A glutamate lay among the aromatic side chains of this site on a DUF1254 domain-containing protein from an Alphaproteobacteria bacterium, placing a negative charge beside a nonpolar patch. The binder was a helical minibinder of 67 residues.

Target sequence: MKDRDPTRQRRCKRLYACLLIVLGCLPASAKSRSGVGDRPVVLGVYKDWSAYSRGDGDRRVCYALSAPKAKEPAGIRRDPAYFLVNDWPGRQSKAEAEVVPGYTYKEGSTVTVQIGTDKFIFFTKNEGRAGGAWVLNPADQEHLLRALRSGITAVVTGTSKRGTNTKDVYGLSGVGEAMNRIHDACGM

Starting binder: MSEIEEILSLFPPTFDPEEFEKDYKKFQKLVKKSKLKGKKNFSRSEFYYILIYGPDYLKFLMKNNKK

Predicted structure:
């Protein structure tokens, strides 16, 4: 197959497409499906986790999403926080774990995800004021997914741009069912 | 433009297996011959992440592997 030189100007934008859909700029459950791709479809609710599909064609994503049961420190201004597991059929990326902290990360900081005795390191990236975090070492992905399915809580710690250390606790009840649902919906 | 960004500009995102493998081999050769410090040997999975997350991930990966 020939190289498609007309796609050159999309090189950098395609590298970052996964950051824009799930960084929490819009409430995921607030809208019905539409032709603009910003209206998620509810696939199901599974205790602490919900499953959604958004978009069409090569930009479709199916995702499982949960909000924290507890956030520290309390009473600070921040956008909603989420833990997500994303299926991206167009780029053949299954079960991408993502943390949206509801703030801008301190540059170069890491996020720790603790599940029982297992500890996972996520790298951080900011898109404007919106932070996101993903598994740093690809070799850890299988272990992380097993821990999510078997664990009780995920404790997520991060550091804001202003130096605030946060601790968010997510329940893992239903995450396995939510992940199964998104895999089925996105044919993955 | 940093050396990392210059190297990555040679590799448009691709999910075609033959193009991916060809690009991976070229990327490894360029990084090994480069002036970049730290990590010089990347797995295919790491290269895939580099294509998806971009130069910020690569910089982060190299920074954390120096230590």
């Amino acid at each position: 197959m020939k190289d498609r030189d007309p796609t050159r100007q999309r090189r950098c934008k395609r590298l970052y497409a996964c950051l824009l859909i799930v960084l929490g700029c819009l409430p995921a459950s607030a809208k019905s499906r539409s032709g603009v791709g910003d209206r998620p479809v509810v696939l199901g609710v599974y205790k602490d986790w919900s499953a959604y599909s958004r978009g069409d064609g090569d930009r479709r994503v199916c995702y499982a999403l949960s909000a924290p049961k507890a956030k520290e420190p309390a009473g600070i201004r921040r956008d909603p926080a989420y833990f997500l597991v994303n299926d991206w059929p167009g780029r053949q990326s299954k079960a991408e774990a993502e943390v949206v902290p509801g703030y801008t990360y301190k540059e170069g900081s890491t996020v720790t995800v603790q599940i029982g005795t297992d500890k996972f390191i996520f790298f951080t990236k900011n898109e404007g004021r919106a932070g996101g975090a993903w598994v740093l070492n690809p070799a850890d992905q299988e272990h992380l997914l097993r821990a999510l399915r078997s664990g009780i809580t995920a404790v997520v710690t991060g550091t804001s741009k202003r130096g605030t250390n946060t601790k968010d606790v997510y329940g893992l009840s239903g995450v396995g069912e939510a992940m199964n649902r998104i895999h089925d919906a996105c044919g993955m | 433009m940093s050396e990392i960004e210059e190297i990555l500009s040679l590799f448009p995102p691709t999910f075609d297996p033959e193009e991916f493998e060809k690009d991976y081999k070229k990327f490894q050769k360029l990084v090994k011959k480069s002036k970049l410090k730290g990590k010089k040997n990347f797995s295919r999975s790491e290269f895939y992440y580099i294509l998806i997350y971009g130069p910020d991930y690569l910089k982060f990966l190299m920074k954390n592997n120096k230590k």

All structures and binding effects described here, however plausible, were computed rather than measured.

That glutamate, Glu96, formed a hydrogen bond with binder Tyr53, whose ring rested against target Phe123 and Trp134. Binder Tyr57 and Phe60 also met Phe123, while target Arg91 and Pro138 offered further footholds. Each mutant was made from, and compared with, the best design so far, called the baseline.

## Mutant 1

The E46Q/I52F/Y53D mutant was predicted to be a far weaker binder than the start, with no reliable pose. Y53D removed the ring from target Phe123 and Trp134 and would have brought a like charge near Glu96. This was a plausible cause, although the other edits altered residues touching target Pro138 and Arg91.

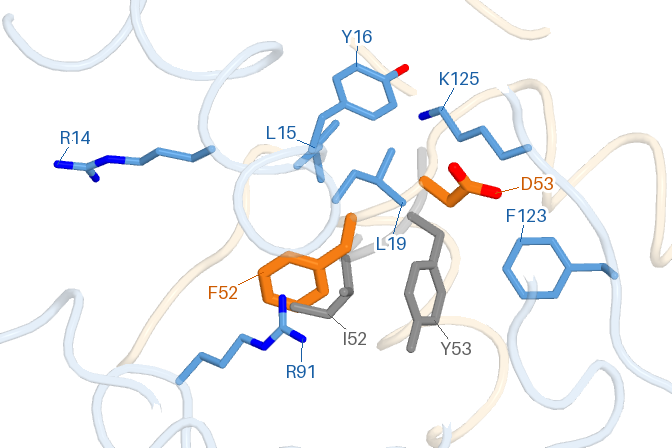
Y53D and I52F are overlaid on the baseline pose near target Arg91, Phe123 and Lys125, with old side chains gray, new ones orange and target residues blue. In every panel, a dashed line is a polar contact in that particular model; the discussion ignores those that don't recur across predictions.

## Mutant 2

In this binder, S9E with F20L boosted predicted binding. Neither position touched the target steadily before or after, so although the pose shifted, direct contacts did not explain the gain. Both edits entered the baseline.

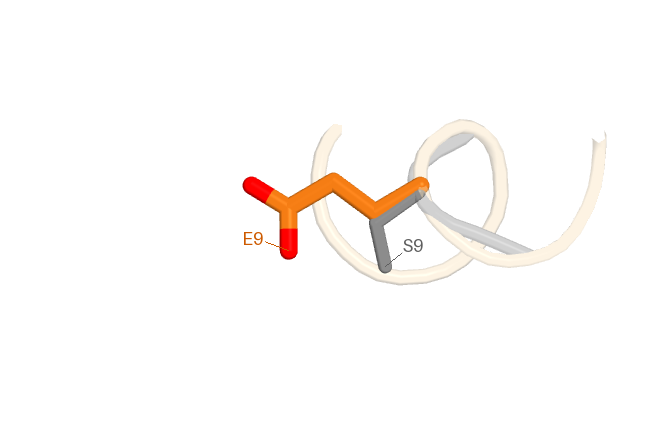
S9E is shown with no target residue near enough to draw.

## Mutant 3

Judged against the new baseline, P12E, P13W and Y49K conferred greatly diminished predicted binding. The binder prolines had made no lasting contact, whereas Tyr49 had met target Pro138 and Gln141. No dependable pose remained to reveal which edit mattered.

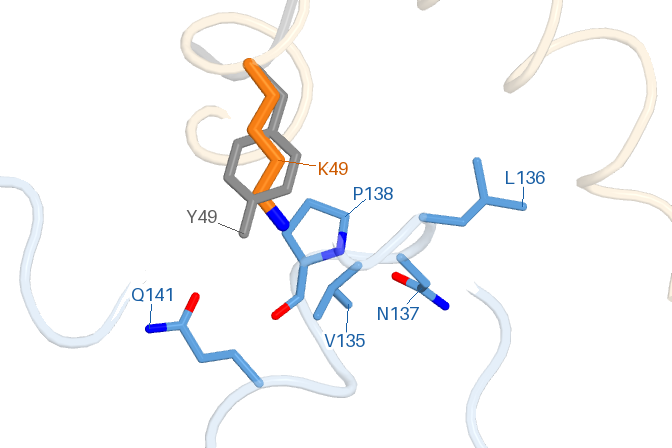
Y49K is overlaid near target Val135, Pro138 and Gln141.

## Mutant 4

For E19Q/E46W/I52T, computed affinity was far lower, and placement became uncertain. Binder Ile52 had leaned on target Arg91 and Glu46 on Pro138, while Glu19 had no steady partner. A small polar threonine may have covered the arginine poorly, or tryptophan may have crowded the proline.

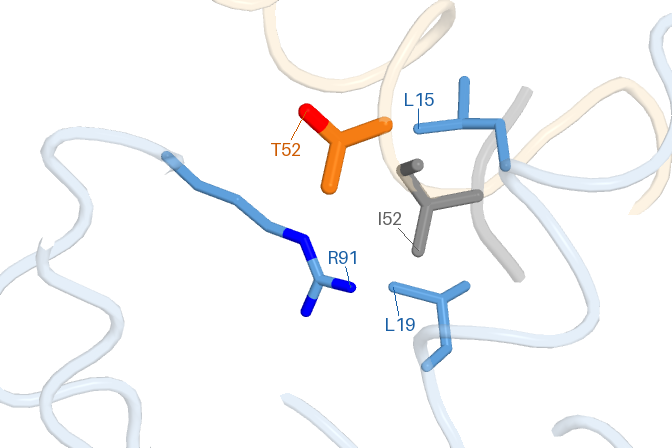
I52T is shown with target Leu15, Leu19 and Arg91.

## Mutant 5

F15V, E19A and F60D appeared to compromise modelled binding severely, leaving no settled pose. Binder Phe15 had covered target Gly90 and Arg91, and Phe60 had spanned the target's Gly108–Thr110 loop, Phe123 and Thr124. Losing either broad ring could have been costly.

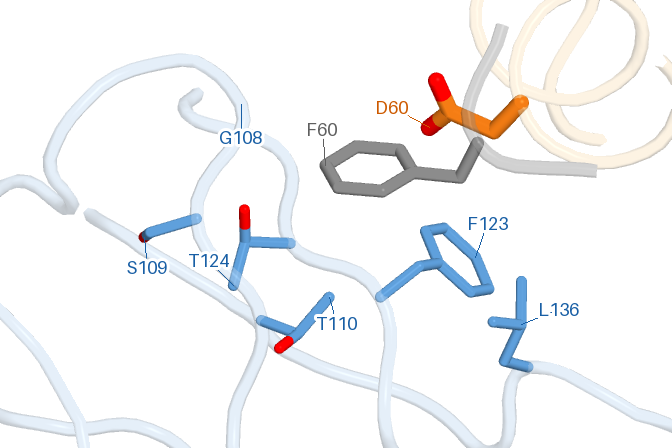
F60D is overlaid near target Gly108, Ser109, Thr110 and Phe123.

## Mutant 6

Next came F15W, E46L and N65D, which greatly worsened predicted binding and left the pose unresolved. Binder Asn65 had lacked a steady partner, so suspicion fell on the larger ring beside target Gly90 and Arg91, or the leucine beside Pro138.

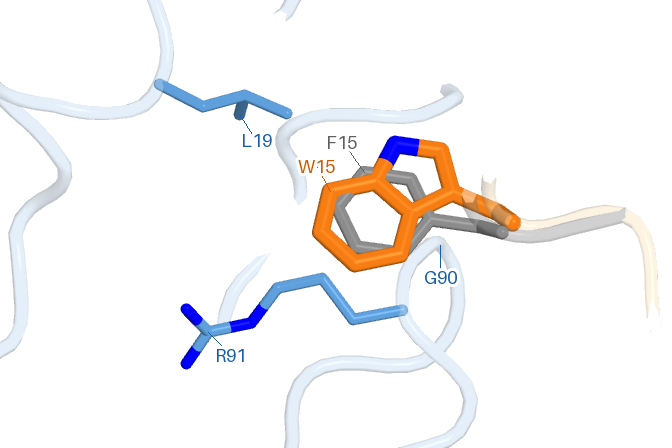
F15W is overlaid near target Leu19, Gly90 and Arg91.

## Mutant 7

The Y53M/K63L/N65M mutant was modelled as a much weaker binder and could not be placed reliably. Methionine lacked both the hydroxyl that bonded to target Glu96 and the ring that met Phe123 and Trp134. It was the likeliest cause, since binder Lys63 had only grazed target Gly108 and Asn65 had no lasting contact.

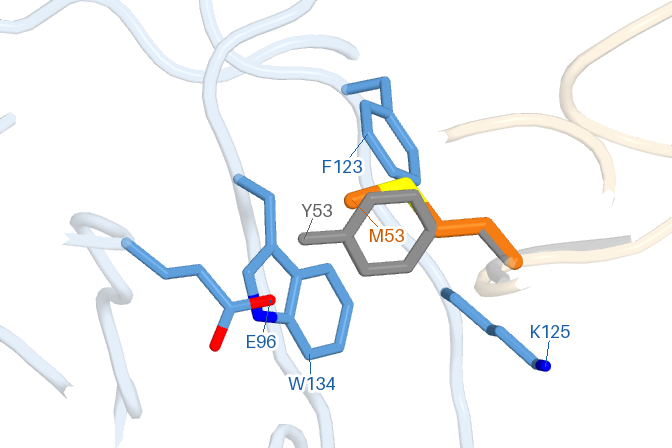
Y53M is overlaid near target Glu96, Phe123, Lys125 and Trp134.

## Mutant 8

Together, P12E, S45E and Y48K boosted predicted binding and joined the baseline. Binder Tyr48 had hydrogen-bonded to the backbone of target Arg91; Lys48, with its flexible chain and amino group, reached that of Gln92 too. In the shifted pose, binder Pro17 also met Gln92, Glu45 kept serine's contact with target Pro138, and Glu12 had no steady partner. No edit could be credited alone.

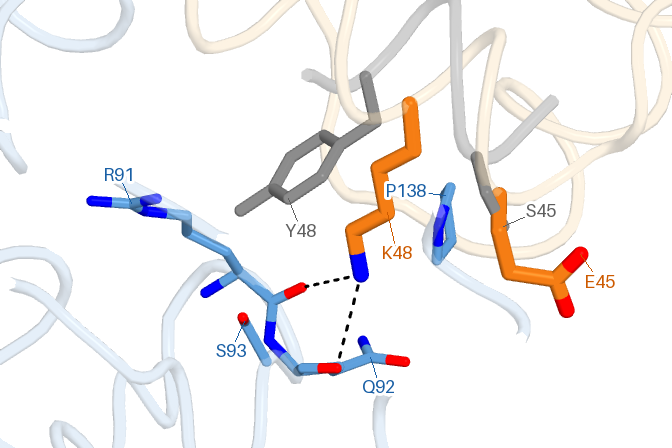
Y48K and S45E are shown with target Arg91, Gln92 and Pro138.

## Mutant 9

Against that baseline, E45D and K48T conferred diminished predicted binding. Binder Asp45 still touched target Pro138, but Thr48 lost the backbone bonds to Arg91 and Gln92, probably because it was too short. Binder Pro17 also left Gln92.

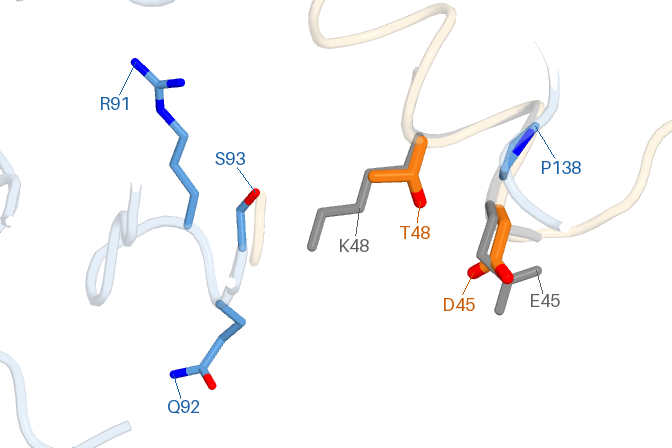
K48T and E45D are shown with target Arg91, Gln92 and Pro138.

## Mutant 10

For F15N/E46D/F60Y, expected affinity was much lower, and no trustworthy pose emerged. The edits removed a ring from target Arg91, shortened a side chain at Pro138 and added a hydroxyl by the Gly108–Thr110 loop. Any of these might have disturbed packing.

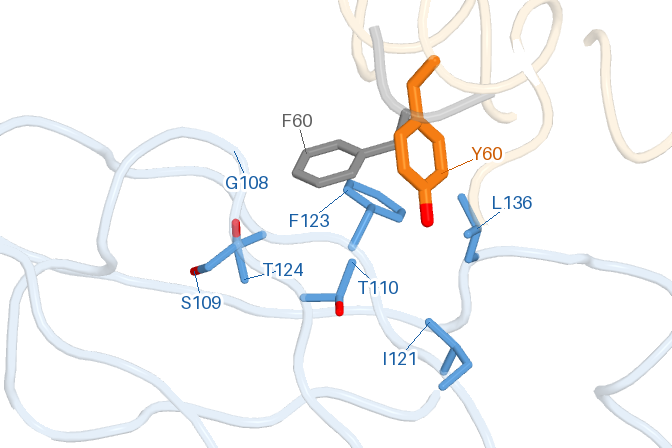
F60Y is overlaid near target Gly108, Thr110 and Phe123.

## Mutant 11

Y53R with K59R appeared to compromise computed binding badly. Binder Arg53 formed a salt bridge with target Glu96 and bonded to the Val135 backbone, but lost Phe123; position 59 stayed unengaged. The pose shifted, and despite new contacts elsewhere, binder Phe15 and Pro17 left target Gln92. Charge pairing seemingly could not replace the tyrosine's fit.

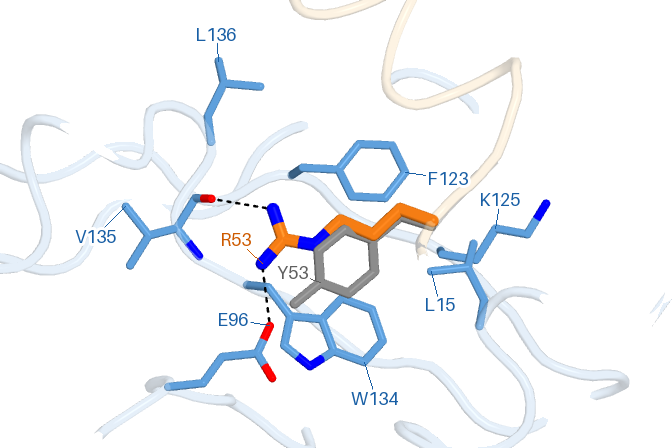
Y53R is shown with target Glu96, Phe123, Trp134 and Val135.

## Mutant 12

The next pair, P13M and E46S, worsened predicted binding. Binder Pro13 had rested on target Arg14, whereas methionine merely brushed Leu15, and Ser46 scarcely reached target Pro138. Binder Pro17 also lost target Gln92, suggesting generally looser packing.

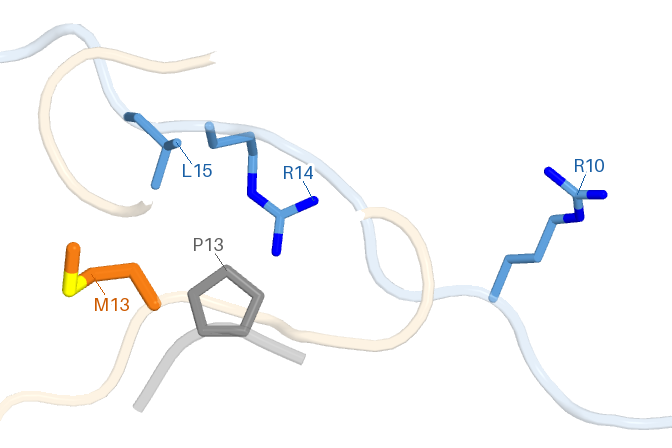
P13M is shown with target Arg10, Arg14 and Leu15.

## Mutant 13

The F15L/K59E mutant was predicted to be a weaker binder than the baseline. Binder Leu15 still packed against target Arg91, and position 59 remained unengaged. However, the pose moved, and the hydrogen bonds from binder positions 15 and 48 disappeared. The phenyl ring may have helped align this region.

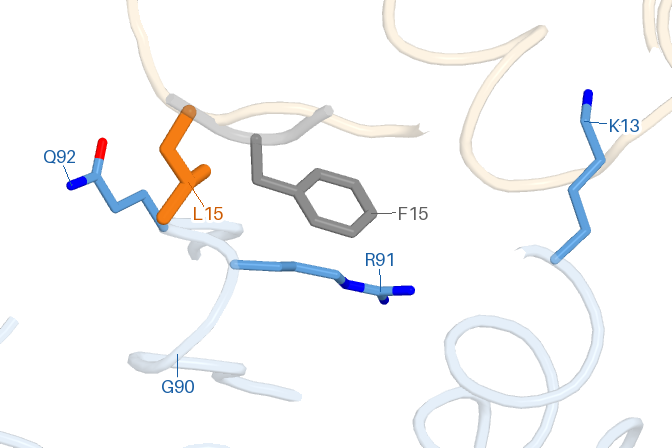
F15L is shown with target Gly90, Arg91 and Gln92.

## Mutant 14

In this binder, E46S with D56N sharply reduced predicted binding and left the pose in doubt. Binder Glu46 had contacted target Pro138, and Asp56 had lain against Lys125. Reduced packing on the proline and lost attraction to the lysine were both possible causes.

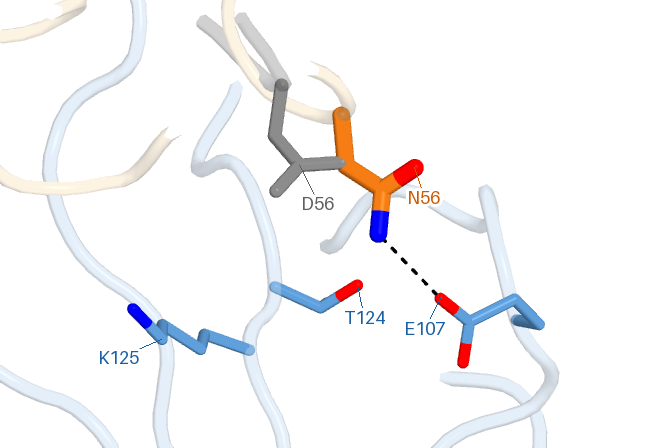
D56N is shown with target Glu107, Thr124 and Lys125.

## Mutant 15

Judged against the baseline, E45S and Y49L conferred essentially no change in predicted binding and were not retained. Both new side chains still met target Pro138, suggesting that this contact tolerated varied chemistry.

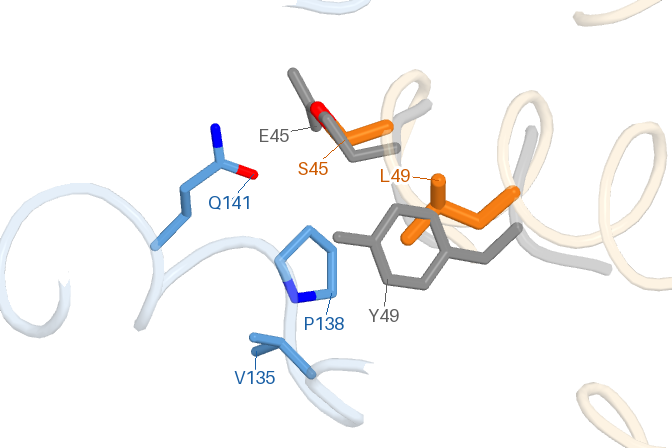
Y49L and E45S are shown with target Val135, Pro138 and Gln141.

## Mutant 16

For P13W/Y49K, computed affinity was far higher, and both edits entered the baseline. Binder Trp13 exchanged proline's contact with target Arg14 for packing on Leu15 and Arg91 and a backbone hydrogen bond with Cys12. Binder Lys49 kept target Pro138 while adding a salt bridge to Glu96 and a bond to the Val135 backbone. As the pose shifted, binder Phe15 moved from target Arg91 and Gln92 to Asp58 and Arg59.

Mutant 3 had carried both edits and fared poorly. It differed only in lacking S45E and Y48K, so the benefit apparently depended on one or both of those.

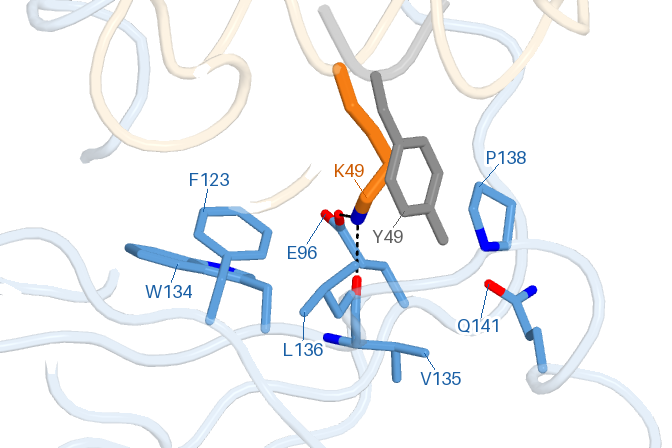
Y49K is shown with target Glu96, Val135 and Pro138.

## Mutant 17

K48F with L51V appeared to compromise modelled binding severely, giving no convincing pose. Phenylalanine could not donate lysine's hydrogen bonds to the backbone of target Arg91 and Gln92. Binder Leu51 had only skimmed target Leu15, though valine might also have destabilized the binder's helix.

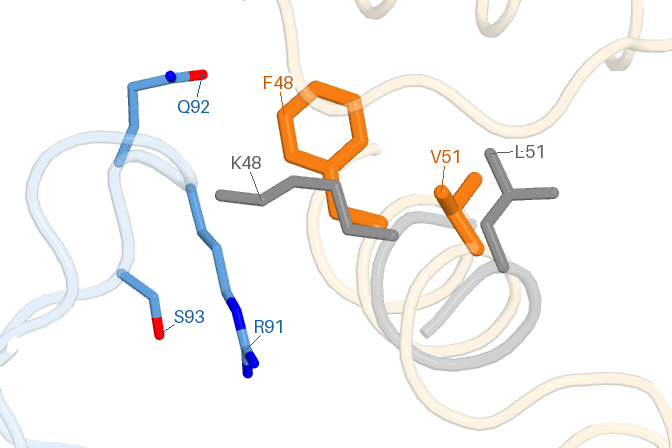
K48F and L51V are overlaid near target Arg91, Gln92 and Ser93.

## Mutant 18

Then came D16E and K48R, which greatly worsened predicted binding. Binder Arg48 kept the backbone bonds to target Arg91 and Gln92, and position 16 lost only a faint contact with Arg10, so these contacts explained little. Elsewhere, binder Phe15 returned from target Asp58 and Arg59 to Arg91, and Pro17 left Gln92, hinting that either longer side chain disturbed the binder's loop.

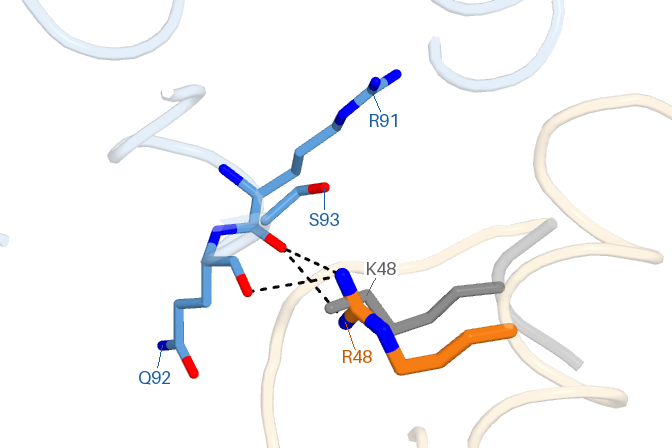
K48R is shown with target Arg91, Gln92 and Ser93.

## The resulting design

Mutant 16 was the best overall, with a confidently modelled interface and far better predicted binding than the start. It carried S9E, P12E, P13W, F20L, S45E, Y48K and Y49K.

Final binder: MSEIEEILELFEWTFDPEELEKDYKKFQKLVKKSKLKGKKNFSREEFKKILIYGPDYLKFLMKNNKK

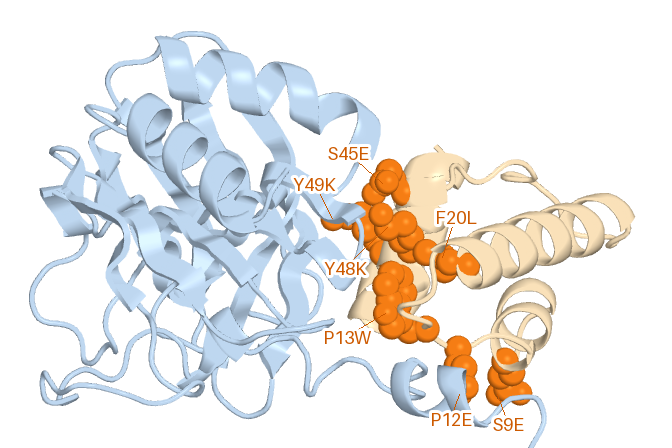
The final complex is shown with the target pale blue, the binder pale orange and side chains differing from the start as orange spheres.

The predictions favored an aromatic center of binder Tyr53, Tyr57 and Phe60 around target Phe123, although Tyr57 was never varied. Around it, they favored Lys48 for the target's Arg91–Gln92 backbone and, in that setting, Lys49 for Glu96 together with Trp13 for Leu15 and Arg91. Binder Phe15 supplied further packing, while the acidic Asp56 paired with target Lys125, and Glu19 and Asp23 with target Arg11.

The predictions disfavored every mutant that replaced binder Phe15, Glu46, Ile52, Tyr53, Asp56 or Phe60, or exchanged Lys48 for threonine, phenylalanine or arginine, though each such edit came with others. Even chemically similar replacements were risky, suggesting that this target selected for side-chain length and shape as well as charge.